# Nanobody design review: an Hpt domain-containing protein from Georgenia

The target was an Hpt domain-containing protein from Georgenia.

Target sequence: MSTVLDLGALRVLEDDLGHHAARDFAGRYLAELPSRIARLHRAVRDGDIEEGYAAALSLSSTSGMVGAVVVARLSRGFAVAARHGLGWPAARALGDLSAAARVTCTELATALATPAPPSHVVSRLPG

Starting nanobody, numbered sequentially along the chain: DVQLVESGGGLVQAGGSLGLSCAASGTIFKDNTMGWYRQAPGKQREMVATSIAGKITTYADSAKGRFTISRDNAKNTVYLQMNSLKPEDTAVYYCNYWSFSRSGGLSDYWGQGTQVTVSS

Co-folded model of the target and the binder:
Amino acid sequence: MSTVLDLGALRVLEDDLGHHAARDFAGRYLAELPSRIARLHRAVRDGDIEEGYAAALSLSSTSGMVGAVVVARLSRGFAVAARHGLGWPAARALGDLSAAARVTCTELATALATPAPPSHVVSRLPG
Amino acid sequence: DVQLVESGGGLVQAGGSLGLSCAASGTIFKDNTMGWYRQAPGKQREMVATSIAGKITTYADSAKGRFTISRDNAKNTVYLQMNSLKPEDTAVYYCNYWSFSRSGGLSDYWGQGTQVTVSS
């Protein structure tokens, strides 16, 4: 059973963007992950519904693109709550999000560090 | 707690090169992420280059091909070699350290910054 990362999503992204661009996108996702999580945490702490919606949507969308499926799902829960005026999920949901992000960071960084097999089929970068 | 000490900033002519270093000390997790950000006057701070979990690197588009991040894990030190510098690279450069603790919390620390000025 997949834990926090769906590598199939990364493969789809590679098919759409090419190998280098897809891995660059995923690397930037990881570099920005702390700030996106912190943004959501601050909005929840401050009761800022509009900011919380924006933060949750940004985190959910980008996480889904790289296959960070647990982070994406948990973040979507915050976005749904904000959109419908439902008050925030329980405090433990932020802890679950951070724990999923920790494992996701490790697994995705490991996947991106693994060299692709040598190939004579050249990926064309979009020009 | 983590303390970050940047060095290597200064004044350089356009086309020149400059190396920055940042040493982390304190309670350091082995799978931490260290990187370089910069902020020019009147602009938002932006990522320049990041060494993620000691496993991969990523660069801003403006840095690709000109800047190289490297890391000495034994010294908890990250370096930024900047070549072919342009006046647009003028900014305060900040070292950043982050890691998720084993208890799940995010540890996020910033250096004081070092000025890089590129004259035309």

All structures and effects described here were computed, and none was measured by experiment.

## CDR2 and CDR3 along the target helices

The T58->N mutant was predicted to lose much of the strength of its parent, the starting design. In the binder's CDR2, T58 had rested against target G27, and asparagine reached both G27 and R28. Elsewhere, binder I52 lost target G27 and binder L106 lost target P34. A glycine leaves a helix surface exposed, and threonine's methyl group may have covered it better than a polar amide did.

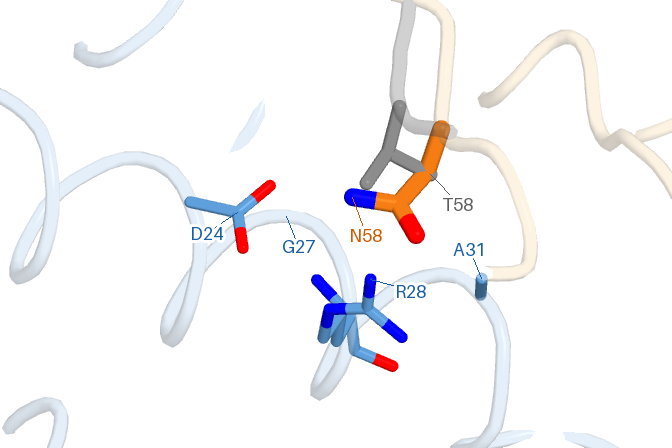
T58->N near target D24, G27, R28 and A31, with the old side chain gray, the new one orange and target residues blue. Dashes in these pictures mark polar contacts in a single prediction; a bond that most other predictions lack is treated as absent in the text.

When Y59->K + L106->R was modeled, the complex was destabilized. Binder position 59, in CDR2, kept its backbone hydrogen bond to target R28, and position 106, in CDR3, still met target P34. Some nonpolar contacts formed, while the binder's T50, W98 and F100 lost the target's A31, C105 and I37, respectively. Added positive charge may have been unwelcome on a surface bearing arginines, but neither substitution could be blamed alone.

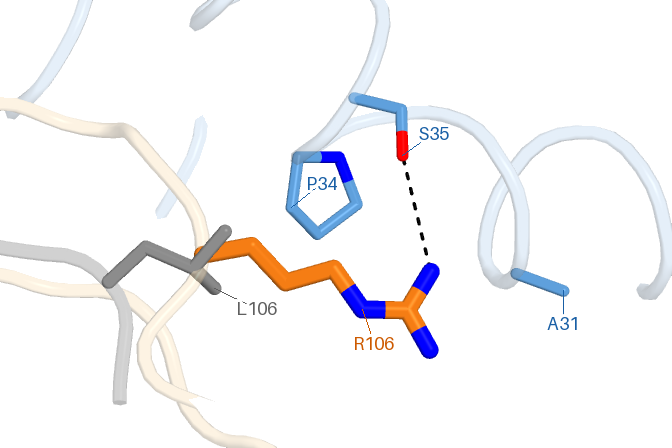
L106->R beside target A31, P34 and S35, with the old binder laid onto the new pose.

The predicted effect of I52->F + T58->E was to weaken binding severely. In the parent, I52 in CDR2 had lain across target G27, L30 and A31, with T58 also on G27. The mutant could not be placed reliably on the target, so its contacts were unknown. A bulky ring and a carboxylate may both have been hard to fit so close to the helix backbone.

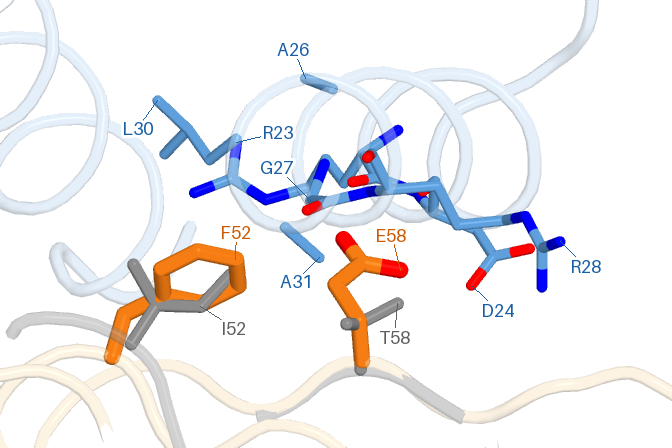
I52->F + T58->E laid onto the earlier design's pose, near target D24, G27, R28, L30 and A31.

The F100->L mutant was expected to bind less tightly than the parent. At this CDR3 position, leucine touched the same target residues as phenylalanine: I37, A101 and R102. Binder G104 gained a backbone hydrogen bond to target S98, but binder W98 lost target C105. The smaller side chain probably filled the site less completely than the flat ring had.

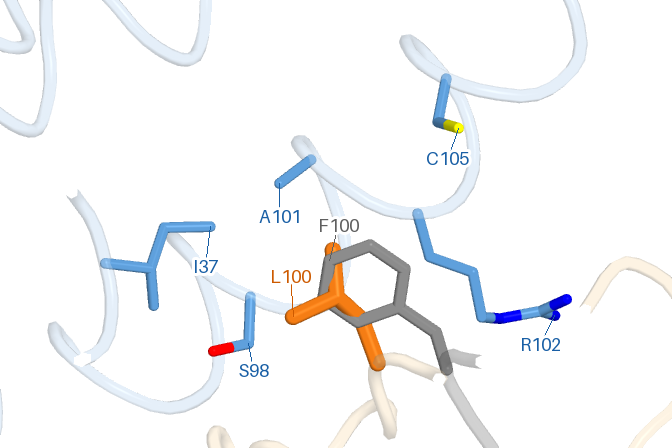
F100->L among target I37, S98, A101, R102 and C105.

## Position 50 and the CDR3 rim

The modeled interaction of the T50->I + D108->Y mutant gained strength over the parent. In CDR2, I50 kept threonine's contact with target A31, now with a wholly nonpolar side chain. In CDR3, D108 had made no lasting contact, whereas Y108 lay against target P34, and binder F100 also reached target L33. Aromatic rings sit well on proline, and isoleucine suits an alanine neighbor, so either substitution could have helped. Both were carried forward.

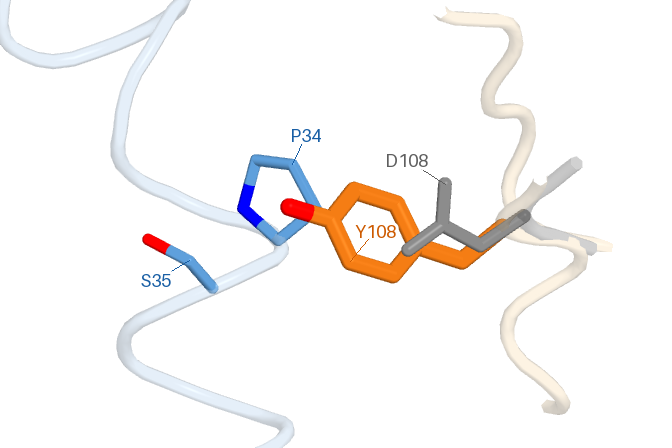
D108->Y beside target P34 and S35.

Modeling S101->H on this new parent stabilized the complex. Serine and histidine at this CDR3 position both only grazed target R102, so direct contact did not explain the gain. The neighboring binder residue, F100, picked up target P34, which suggested a subtle adjustment of the loop. H101 was retained in the parent.

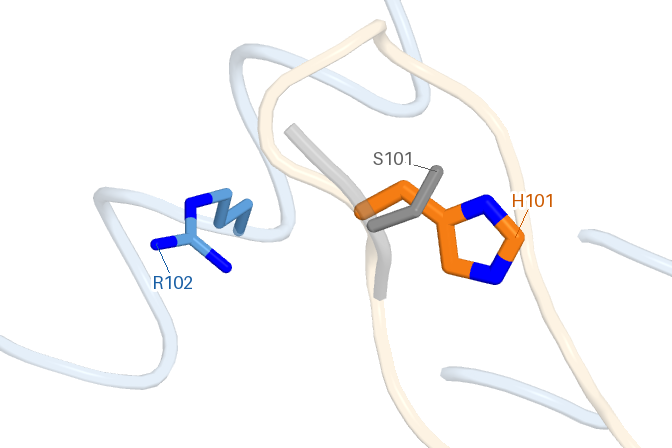
S101->H near target R102.

## CDR2 and the patch around target C105

What I52->L did to predicted binding was weaken it sharply. Isoleucine had touched target G27 and L30, while leucine kept L30 and shifted toward C105 and A109. Binder M47 gained target A31, but binder K55 lost target A109 and binder L106 lost target P34. Because the two side chains share a size and a nonpolar character, shape was the likely cause: isoleucine branches closer to the backbone.

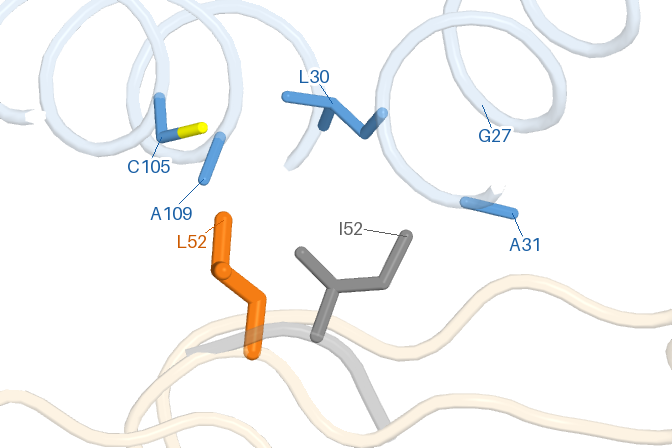
I52->L among target G27, L30, A31, C105 and A109.

The I56->Y + R102->I mutant was expected to bind about as well as the parent. In CDR2, tyrosine covered the same target residues as I56: A109, L112 and A113. In CDR3, isoleucine kept the contact that the binder's R102 had made with the target's own R102, without the pairing of like charges. Binder K55 gained target T106, while binder D61 lost a salt bridge to target R28. Gains and losses may have canceled, and the parent stayed unchanged.

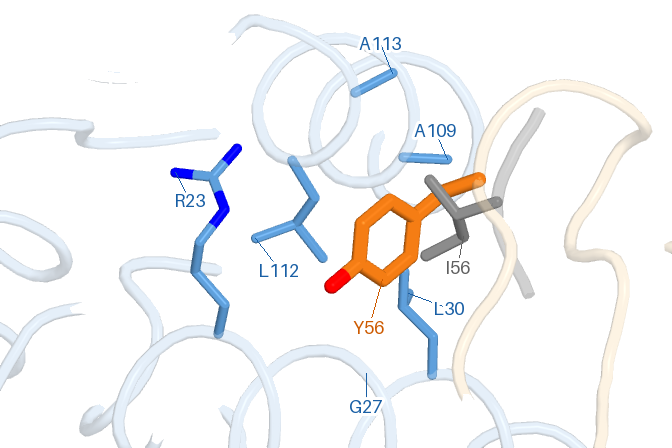
I56->Y near target L30, A109, L112 and A113.

The F100->W mutant lost a great deal of computed strength against the parent. Tryptophan kept target I37, A101 and R102 and added S98, but gave up L33 and P34. The binder's R102 also parted from the target's R102. Together with the leucine result, this suggested a site fitted to phenylalanine, where a larger ring could not sit in the same way.

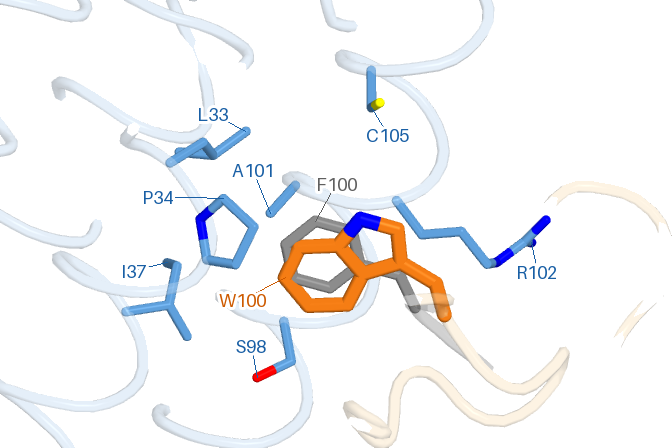
F100->W among target L33, P34, I37, S98, A101, R102 and C105.

When A53->L was modeled, the complex was stabilized. Alanine at this CDR2 position had made no persistent contact, but leucine reached target C105, and binder F100 came to touch that cysteine too. The longer nonpolar side chain plausibly closed a gap between CDR2 and CDR3 over a hydrophobic spot. This mutant became the parent.

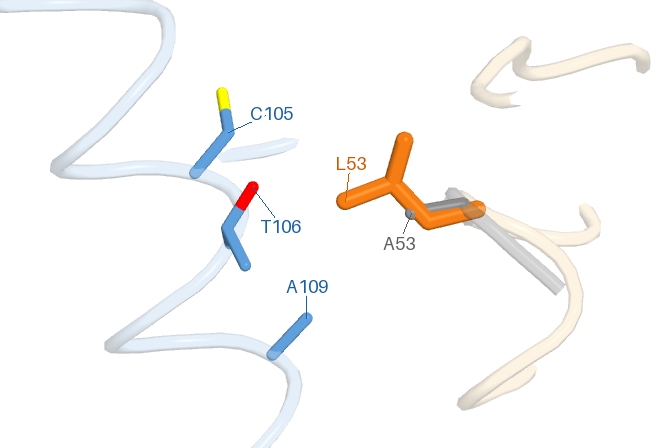
A53->L beside target C105, T106 and A109.

The effect of I52->Q on predicted binding was a large weakening. Glutamine left target L30, isoleucine's partner, and met C105 instead. Binder I56 gained target A109, but binder K64 lost its salt bridge to target D24 and binder L106 lost target P34. As with leucine, changes far from the substitution suggested that isoleucine's shape helped seat the whole nanobody, and a polar amide was probably a poor match for L30 besides.

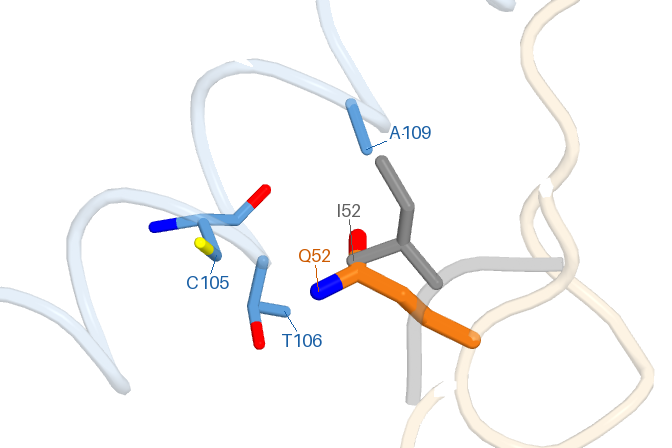
I52->Q near target C105, T106 and A109, with the old binder laid onto the new pose.

By prediction, the I56->E + R102->Q mutant bound less tightly than the parent. E56 kept target L112 but lost A113, while Q102 still touched target R102 without the charge repulsion. Binder L53 gained target T106, and binder K55 traded target A109 for a hydrogen bond to T110. A carboxylate on the nonpolar patch at L112 was a plausible cost, though the glutamine could not be ruled out.

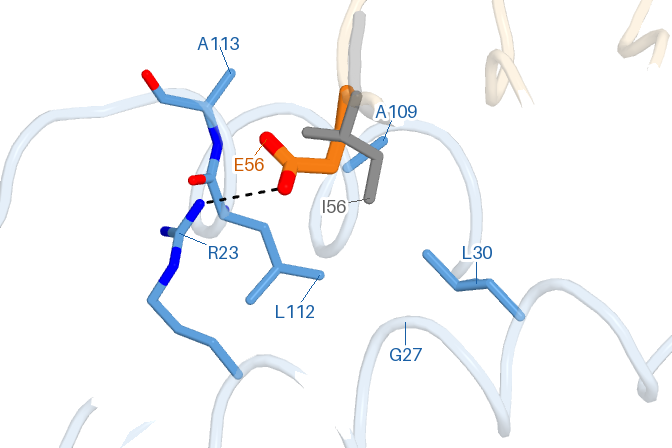
I56->E near target L30, A109, L112 and A113.

The computed interaction of the F100->E mutant fell far short of the parent's. Phenylalanine had been nestled among target L33, P34, I37, S98, A101, R102 and C105, and with glutamate no dependable binding arrangement emerged. Any attraction to target R102 apparently could not make up for removing the ring and placing a charge in a largely nonpolar site.

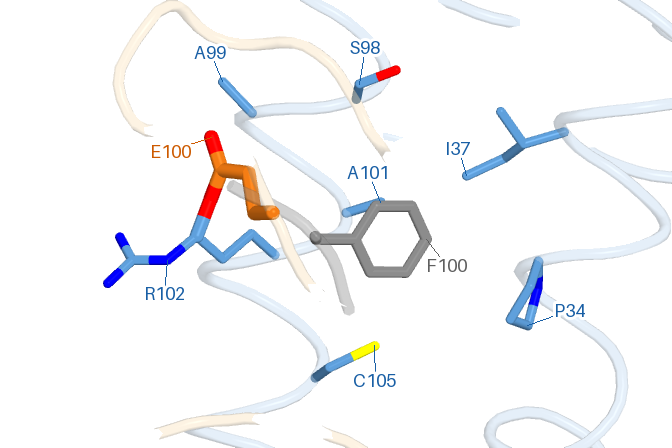
F100->E near target P34, I37, S98, A101, R102 and C105.

When L53->I was modeled, the complex was essentially unaffected. Isoleucine kept target C105 and added A109, which binder I56 also gained, while binder F100 lost target C105. Position 53 appeared to benefit from more nonpolar bulk than alanine offered, with little regard for branching. The parent kept leucine.

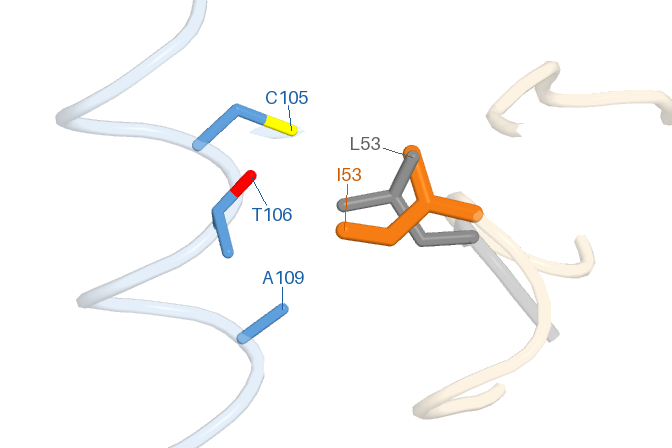
L53->I beside target C105, T106 and A109.

## The edges of the interface

What L106->V + Y108->G did to modeled binding was weaken it. In CDR3, L106 had sat on target P34, and Y108 had covered P34, S35 and A38. Valine only brushed target P34 and I37, and glycine made no lasting contact. Binder I52 gained target A31, but binder F100 lost target P34 and framework Y37 lost its hydrogen bond to the backbone of target A31. Uncovering the proline was the likely cost, though the share of each substitution was unresolved.

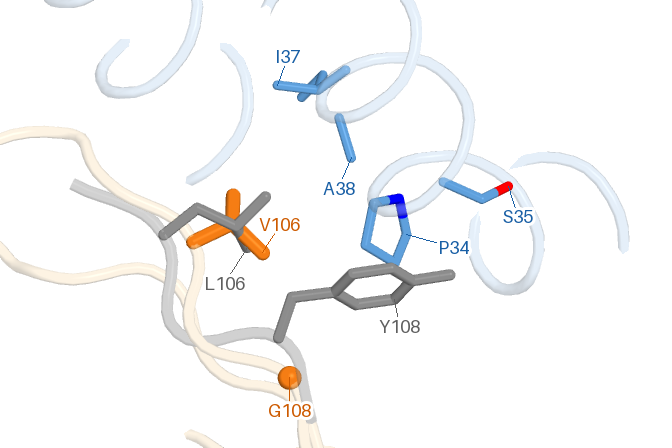
L106->V + Y108->G beside target P34, S35, I37 and A38.

The I56->Y mutant, this time without a second substitution, was expected to bind about as well as the parent. Isoleucine had touched target L112 and A113, and tyrosine touched only L112. The ring seemed to provide comparable cover for this nonpolar patch, in line with the earlier double mutant. I56 stayed in the parent.

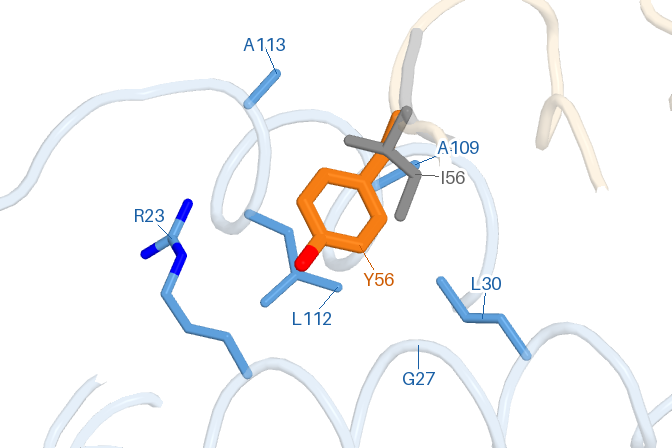
I56->Y near target L30, A109, L112 and A113.

The G104->S mutant roughly kept the predicted strength of the parent. Glycine in CDR3 had made a backbone hydrogen bond to target S98, whereas serine had no consistent target contact. That bond apparently contributed little, perhaps because water could replace it. The substitution was not carried forward.

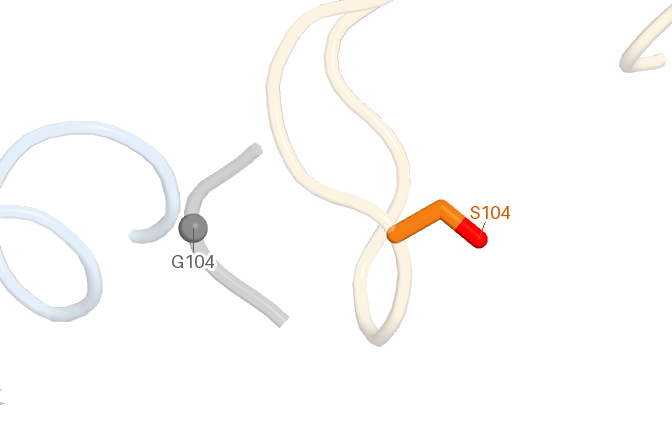
G104->S with the old binder laid onto the new pose and no target residue close enough to be drawn.

Modeling G104->I likewise left the complex about as stable as before. The hydrogen bond to target S98 again disappeared, and isoleucine found no regular partner. Tolerance of both a small polar and a branched nonpolar side chain suggested that this position faced solvent. The parent kept glycine.

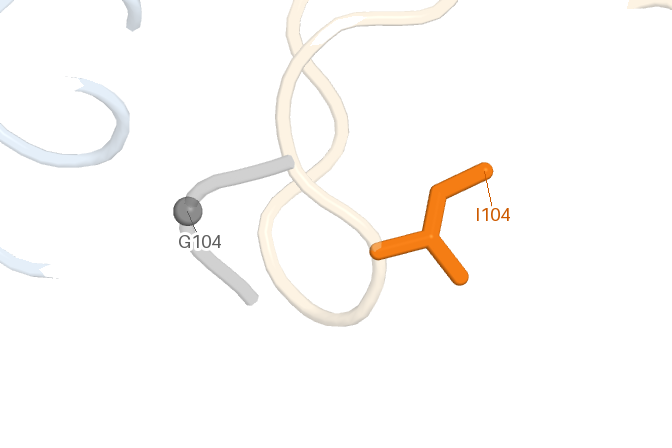
G104->I with the old binder laid onto the new pose and no target residue near enough to be shown.

## What the target wants from a binder

The best design carried T50->I + A53->L + S101->H + D108->Y. It was predicted to bind far better than the starting nanobody, with a confidently modeled interface.

Its sequence: DVQLVESGGGLVQAGGSLGLSCAASGTIFKDNTMGWYRQAPGKQREMVAISILGKITTYADSAKGRFTISRDNAKNTVYLQMNSLKPEDTAVYYCNYWSFHRSGGLSYYWGQGTQVTVSS

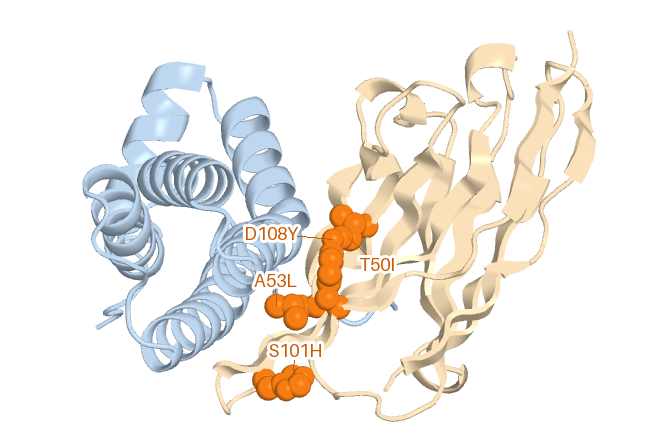
The whole final complex, with the target pale blue, the binder pale orange and the side chains that differ from the start as orange spheres.

The predictions favored well-fitted nonpolar cover of the target's helices. The binder needed phenylalanine at 100, in the site around target L33, P34, I37, A101, R102 and C105, and isoleucine at 52, against target L30. Threonine at binder position 58 was preferred over target G27. Every replacement tried at these positions gave a weaker predicted complex, even the conservative F100->L and I52->L.

Around that core, the models favored leucine or isoleucine at binder position 53 for target C105, and isoleucine or tyrosine at 56 for target L112. Binder L106 and Y108 covered target P34, and I50 covered target A31, although these were changed only in double mutants. Histidine was favored at binder position 101 for reasons the contacts left unclear.

Among polar contacts, the best design held a salt bridge from binder K64 to target D24 and a hydrogen bond from binder Y37 to the backbone of target A31, neither tested directly. The hydrogen bond from binder G104 appeared dispensable, and neither mutant that removed the charge of binder R102 improved on its parent. The predictions argued against placing charged or amide side chains on the nonpolar patches, resizing the ring at 100, reshaping position 52, or trimming the side chains over target P34.